Biochemist: The starting design is an 88-residue minibinder against a carrier domain-containing protein from Gammaproteobacteria.

The target sequence is MTTKLCTATLVEQIASFIAAKTPEFSIDAHRDTSFSSLGLDSADHVRLSTLIEDQLSVEVDPTLAFDYPTINALIAHLEQRFGTQAGEPS

The starting binder is SYLERQAARLRERVRRIAEAGGPDADLRIIIAILKFFKAYYDLASSRPALLRLRDIVDEVAENSGLSQETIDAIRTLVRRSVARKLAQ

In silico complex, binder last:
Amino acid sequence: MTTKLCTATLVEQIASFIAAKTPEFSIDAHRDTSFSSLGLDSADHVRLSTLIEDQLSVEVDPTLAFDYPTINALIAHLEQRFGTQAGEPS
Amino acid sequence: SYLERQAARLRERVRRIAEAGGPDADLRIIIAILKFFKAYYDLASSRPALLRLRDIVDEVAENSGLSQETIDAIRTLVRRSVARKLAQ
């Protein structure tokens, strides 16, 4: 019903997924690096959408990681769409 | 059926993209399949419709020229979404 985005947990799950594929990944250095530049292929982009849907327990667009291809862009979009800020503008 | 006509149009579009080729072909195919899935997933409200949609998407992906790893990722996403909606 009311979905609250836990950004820290989601970022950790995304970071773990990337680190498993790209050992030199550093969350502090790569928040604005595209998933493609981090070595993720098309299958990985699809898997990111699945991972996010699983973590949030709500449906997200299956093209999400293609539309928002960095950690920061993705999180900013999700916070805007599912954020719980009082009086949040759409 | 209505869904089957739309599936045939998707297959034709995917075939055309694959034949044209280029560095964006896989991306365009994946997006076409996933947007088709989302559109009809949102409209479907019965078990037969959802299961048929799942099977159509799986078939189109398997015949698309995408890598097996990408096909498997699409299948996982689709199966999870369908199972979730059927559980509601």

How does it sit?

Structural biologist: Every structure and binding outcome here is computed, and none is measured. The binder presents two helices. On helix 2, Leu27, Ile30, Ile31 and Leu34 cover a patch formed by the target's Pro62, Thr63 and Phe66. On helix 4, Ala73, Ile74 and Leu77 gather around target Val46, while Glu69, Arg80 and Arg84 form salt bridges with target Arg47, Asp54 and Glu53, respectively.

Biochemist: We compare each candidate with the incumbent, the best design so far. How would you characterise binding after Thr70 to Phe?

Structural biologist: It is predicted to be severely impaired. Thr70, on helix 4, only grazes target Ser42 and Ala43, and with Phe the binder has no reliable placement. There is probably too little room for a ring, so the starting design stays.

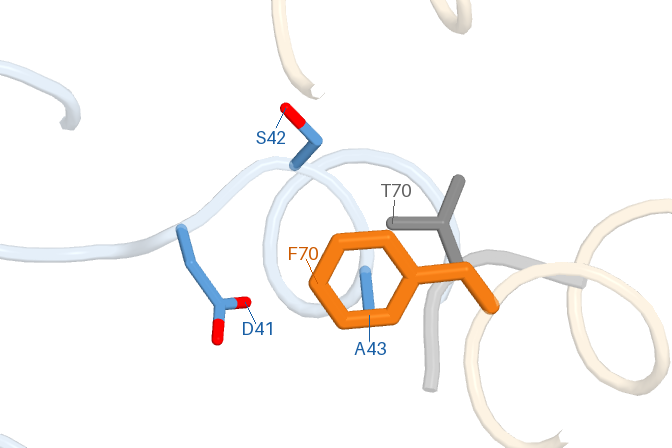
Thr70 to Phe near target Asp41, Ser42 and Ala43, with the old side chain gray, the new one orange and target residues blue. In every panel, a dashed line is a polar contact in that particular model; the discussion ignores those that don't recur across predictions.

Biochemist: Does Leu77 to Arg help or hurt?

Structural biologist: Neither, by prediction. Leu77 rests against target Val46 and Pro62. Arg keeps Pro62 and trades Val46 for Thr50, adding a salt bridge to target Glu53 and hydrogen bonds to Ser49 and the Val60 backbone. These polar gains may just repay the cost of pulling a charge out of water. Leu stays.

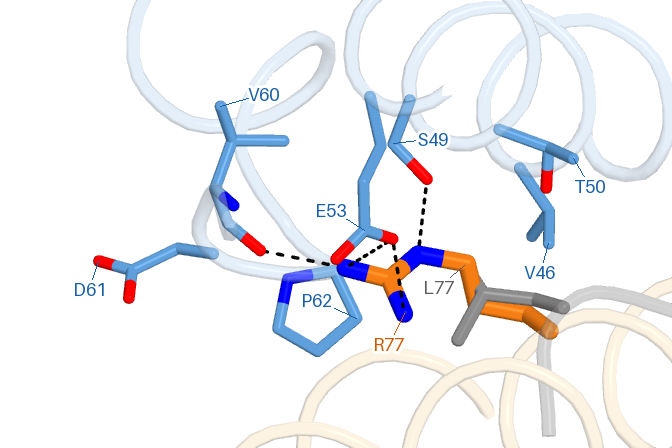
Leu77 to Arg among target Val46, Ser49, Thr50, Glu53, Val60 and Pro62.

Biochemist: In the model, does Lys38 to Phe tighten or loosen the complex?

Structural biologist: The modelled complex is about as tight as before. Lys38, on helix 2, lies against target Pro62, and Phe reaches Glu53 as well. Nearby, binder Lys35 gains a salt bridge to target Asp61, but binder Leu34 and Tyr41 lose target Pro62 and Glu59, respectively. The shifts seem to cancel, and the incumbent stands.

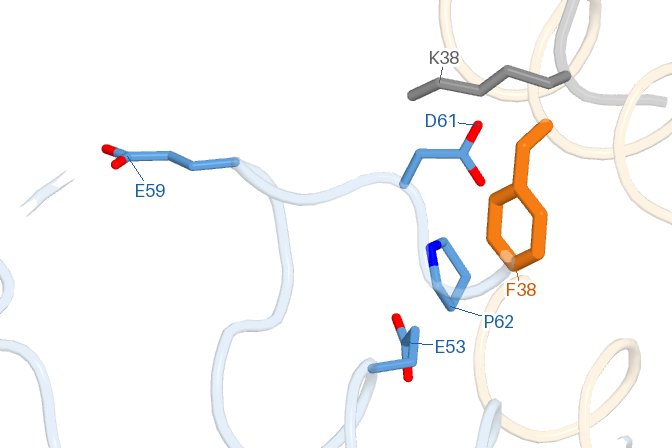
Lys38 to Phe beside target Glu53, Glu59, Asp61 and Pro62.

Biochemist: What does Glu69 to Asp do to affinity?

Structural biologist: It raises predicted affinity, making this the incumbent. Asp keeps the salt bridge to target Arg47 and remains near the like charge of Asp41, but gives up Glu's close packing against Ala43 and Arg47. Binder Ala73 now meets that arginine, so the shorter side chain may let helix 4 settle more comfortably.

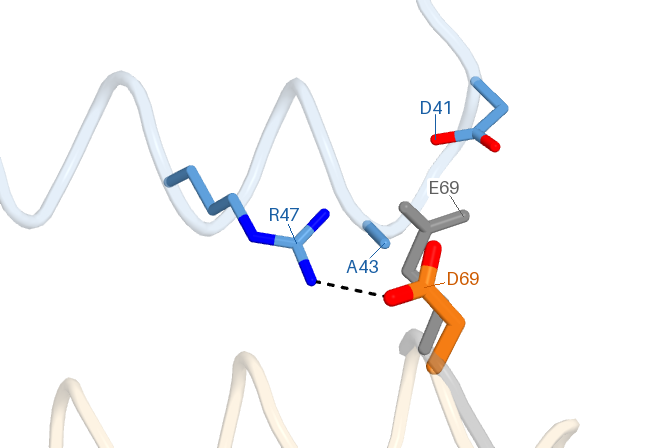
Glu69 to Asp with target Asp41, Ala43 and Arg47.

Biochemist: After Lys38 to Ile, does the binder attach better?

Structural biologist: No, it is predicted to attach far less well, so Lys stays. Lys38 touches target Pro62, whereas the Ile candidate finds no convincing position. Since Phe is tolerated here, lost charge alone is an unlikely cause. Ile branches close to the backbone, which may fit poorly against this target loop.

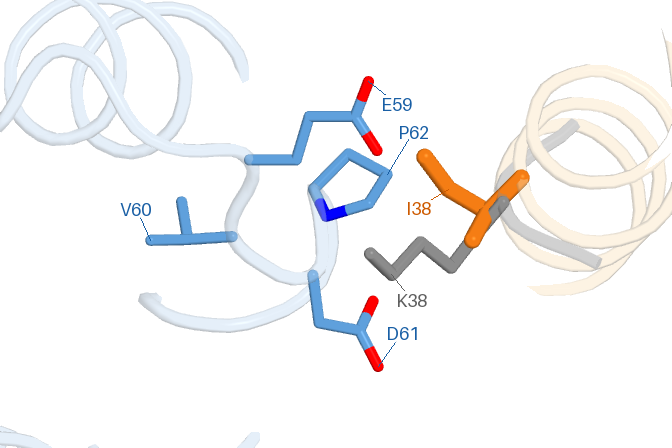
Lys38 to Ile beside target Glu59, Val60, Asp61 and Pro62.

Biochemist: What is the binding outcome of Ile74 to Trp?

Structural biologist: Predicted binding is impaired, and the mutation is dropped. Ile74 sits snugly against target Val46, which Trp hardly reaches despite its size. Binder Ile31 also loses target Thr63, although binder Lys38 gains a salt bridge to Asp61. A compact aliphatic group seems to match that valine better than a broad ring.

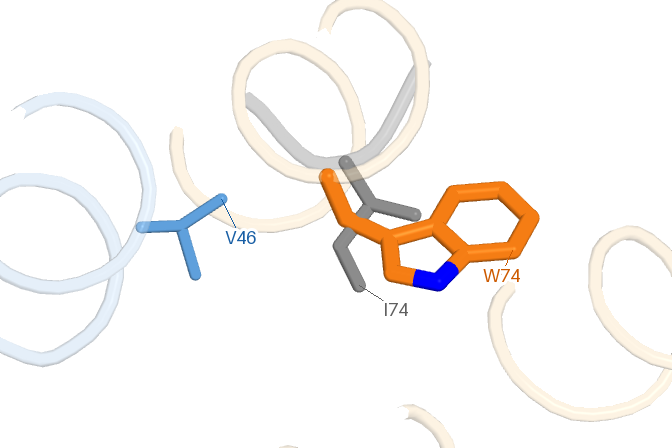
Ile74 to Trp next to target Val46.

Biochemist: Is Leu34 to Phe a help or a hindrance?

Structural biologist: A major hindrance in the prediction. Leu34 nestles against target Pro62 and Thr63, and with Phe no trustworthy arrangement emerges. Both are hydrophobic, so I suspect shape: a rigid ring may not fit where leucine does. Leu remains.

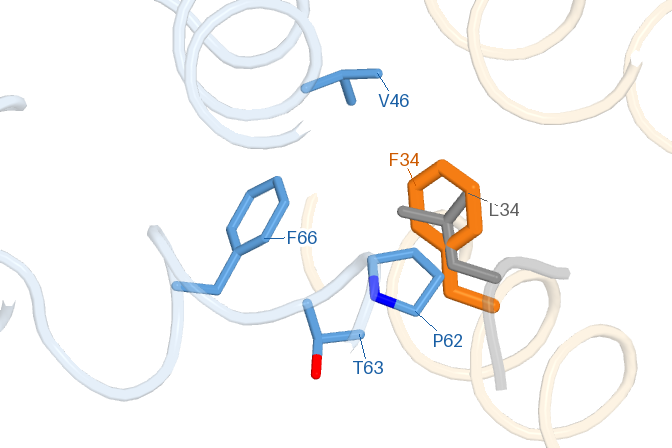
Leu34 to Phe among target Val46, Pro62, Thr63 and Phe66.

Biochemist: Do Leu27 to Met and Thr70 to Trp together tighten or loosen the complex?

Structural biologist: They loosen the modelled complex greatly, and neither is kept. In the incumbent, Leu27 leans on target Phe66 and Thr70 brushes target Ala43; this candidate's placement is too uncertain to read. Bulk at position 70 is a plausible cause, given the Phe result, but the two mutations cannot be separated.

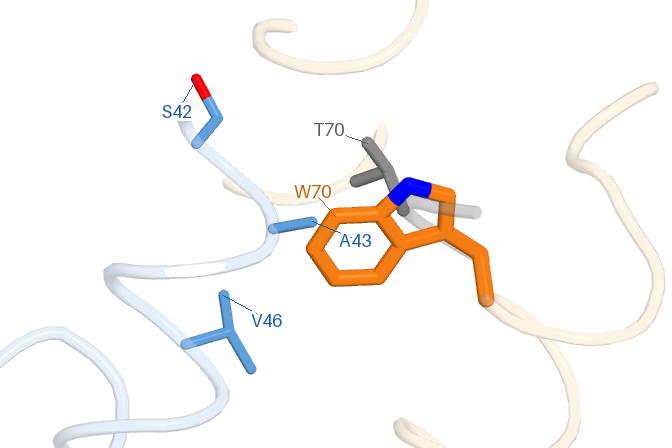
Thr70 to Trp near target Ser42, Ala43 and Val46.

Biochemist: How does Lys35 to Arg affect affinity?

Structural biologist: Computed affinity rises, and Arg35 joins Asp69 in the incumbent. On helix 2, Lys35 pairs with target Asp61 and touches Thr63. Arg instead forms a salt bridge with target Asp67, which its longer reach and broad charged tip may suit. Binder Asp42 also no longer sits close to target Glu59, possibly easing repulsion.

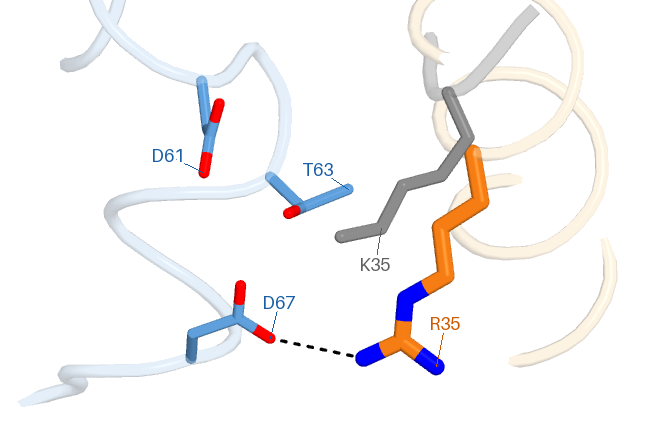
Lys35 to Arg with target Asp61, Thr63 and Asp67.

Biochemist: Does the binder attach better with Ile30 to Thr?

Structural biologist: Yes, far better in the model, and the mutation is carried forward. Ile30 contacts target Ser42 and Phe66, and the smaller Thr holds on to Phe66. Binder Leu27 now lies against target Ser42 and His45, with a backbone hydrogen bond to that serine. Trimming position 30 may let this end of helix 2 sit closer.

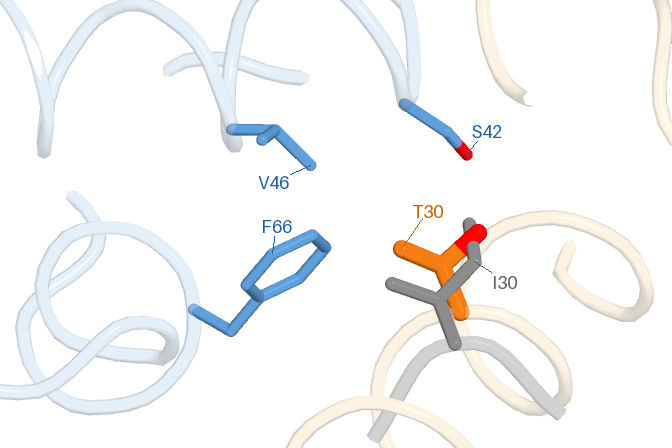
Ile30 to Thr among target Ser42, Val46 and Phe66.

Biochemist: Characterise binding with Leu27 to Glu plus Ala39 to Leu.

Structural biologist: Predicted binding improves, so both enter the incumbent. Glu27 keeps target Phe66 but loses Leu's contacts with Ser42 and His45. Position 39, also on helix 2, makes no lasting target contact as either residue. The contacts do not explain the gain, and neither mutation can take the credit alone.

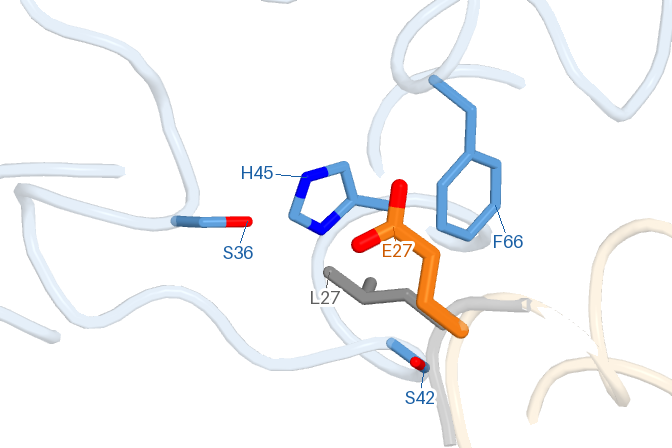
Leu27 to Glu near target Ser36, Ser42, His45 and Phe66.

Biochemist: Does Arg80 to Ser help or hurt?

Structural biologist: It hurts predicted binding. In the incumbent, Arg80 lies across target Thr50 and pairs with both Glu53 and Asp54, whereas Ser scarcely reaches Asp54. Binder Arg84 also loses its salt bridge to target Glu59. This acidic patch appears to favor a long, positive side chain, and Arg stays.

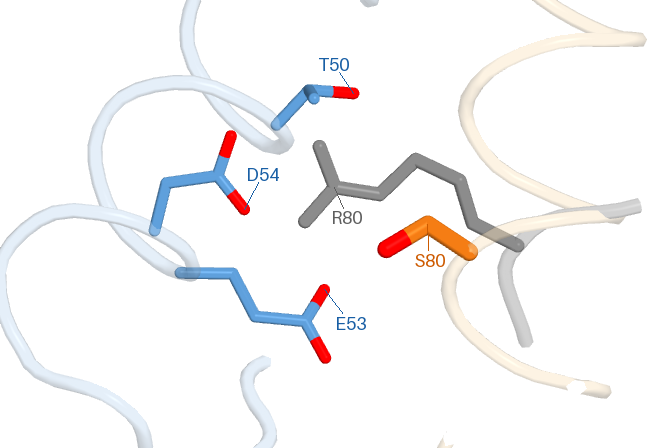
Arg80 to Ser facing target Thr50, Glu53 and Asp54.

Biochemist: Is the complex tighter or looser with Ala73 to Leu?

Structural biologist: Much looser, as modelled, so Ala stays. Its methyl group fits among target Ala43, Val46 and Arg47. Leu loses Val46, binder Asp69 loses its backbone hydrogen bond to target Arg47, and binder Thr70 leaves target Ser42. The extra bulk probably wedges the helices apart.

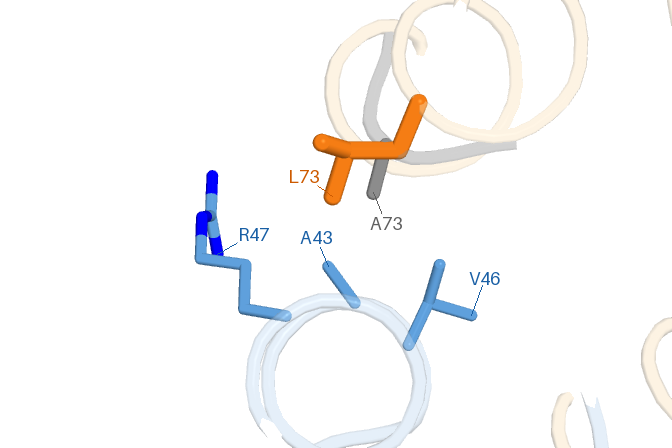
Ala73 to Leu among target Ala43, Val46 and Arg47.

Biochemist: What happens to affinity with Arg9 to Leu?

Structural biologist: Expected affinity holds steady. Position 9 is on helix 1, and neither side chain engages the target consistently, which probably explains the indifference. The incumbent is unchanged.

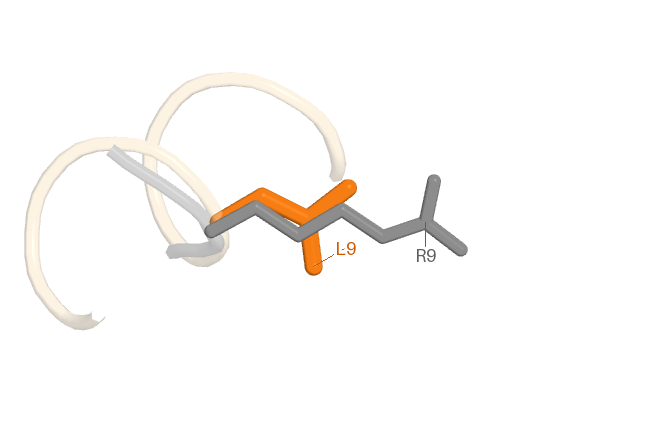
Arg9 to Leu, with no target residue close enough to draw.

Biochemist: Does Asp26 to Leu make the binder attach better?

Structural biologist: No, it is predicted to attach about as before. Either residue on helix 2 only skims target Ser42, so Leu presumably finds little to bury itself against. Binder Thr70 loses its contact with that serine at no evident cost. Asp remains.

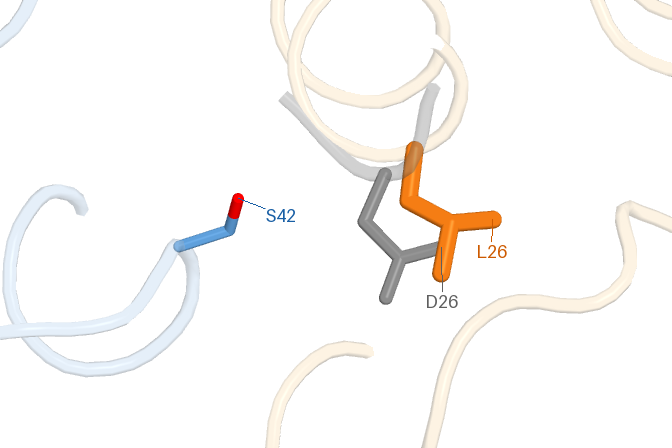
Asp26 to Leu beside target Ser42.

Biochemist: And the binding outcome of Tyr40 to Gln with Asp69 to Asn?

Structural biologist: Computed binding is essentially unchanged, and neither is adopted. Position 40, on helix 2, has no persistent target contact either way. Asn69 keeps the backbone hydrogen bond to target Arg47 and replaces the salt bridge with another hydrogen bond. It loses contact with target Ala43 but avoids the like charge of Asp41. Weaker attraction may balance weaker repulsion, though the paired mutation leaves that uncertain.

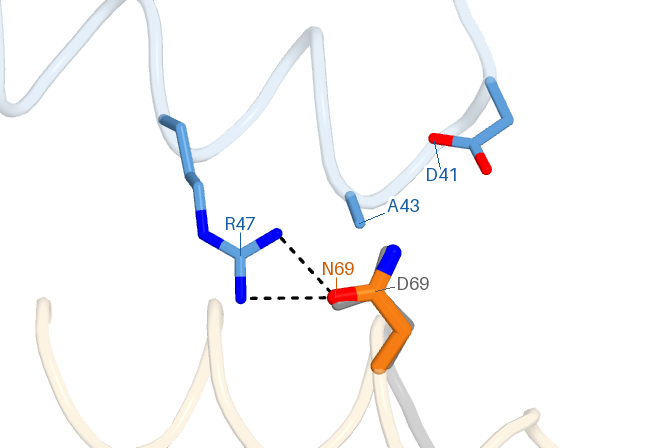
Asp69 to Asn with target Asp41, Ala43 and Arg47.

Biochemist: Which design comes out best overall?

Structural biologist: The one carrying Leu27 to Glu, Ile30 to Thr, Lys35 to Arg, Ala39 to Leu and Glu69 to Asp. It is predicted to bind far better than the start, with a confidently modelled interface.

Its sequence is SYLERQAARLRERVRRIAEAGGPDADERITIAILRFFKLYYDLASSRPALLRLRDIVDEVAENSGLSQDTIDAIRTLVRRSVARKLAQ

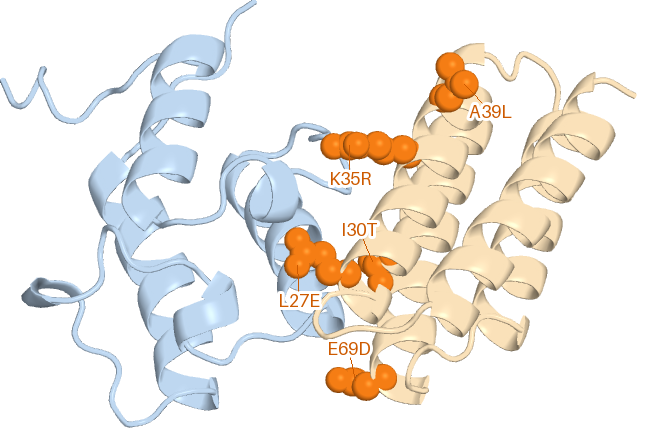
The whole final complex, with the target pale blue, the binder pale orange and side chains that differ from the start as orange spheres.

Biochemist: What does this target want from a binder?

Structural biologist: The predictions favor a closely fitted, mostly nonpolar centre. That means binder Leu34 against target Pro62 and Thr63, a tiny Ala73 and an aliphatic Ile74 near target Val46, and small side chains such as Thr at 30 and 70 beside target Ser42. Binder residues 27, 30 and 31 cover target Phe66.

Around that centre, they favor long positive side chains: Arg35 for target Asp67, and Arg80 for target Glu53 and Asp54, with binder Lys38 and Arg84 also pairing with acids. Position 69 does well with a short polar partner for target Arg47. There is some latitude, since 77 accepts Arg and 38 accepts Phe, though neither brings a predicted gain.

The predictions argue against rings at 34, 70 and 74, extra bulk at 73, Ile at 38, and cutting Arg80 down to Ser.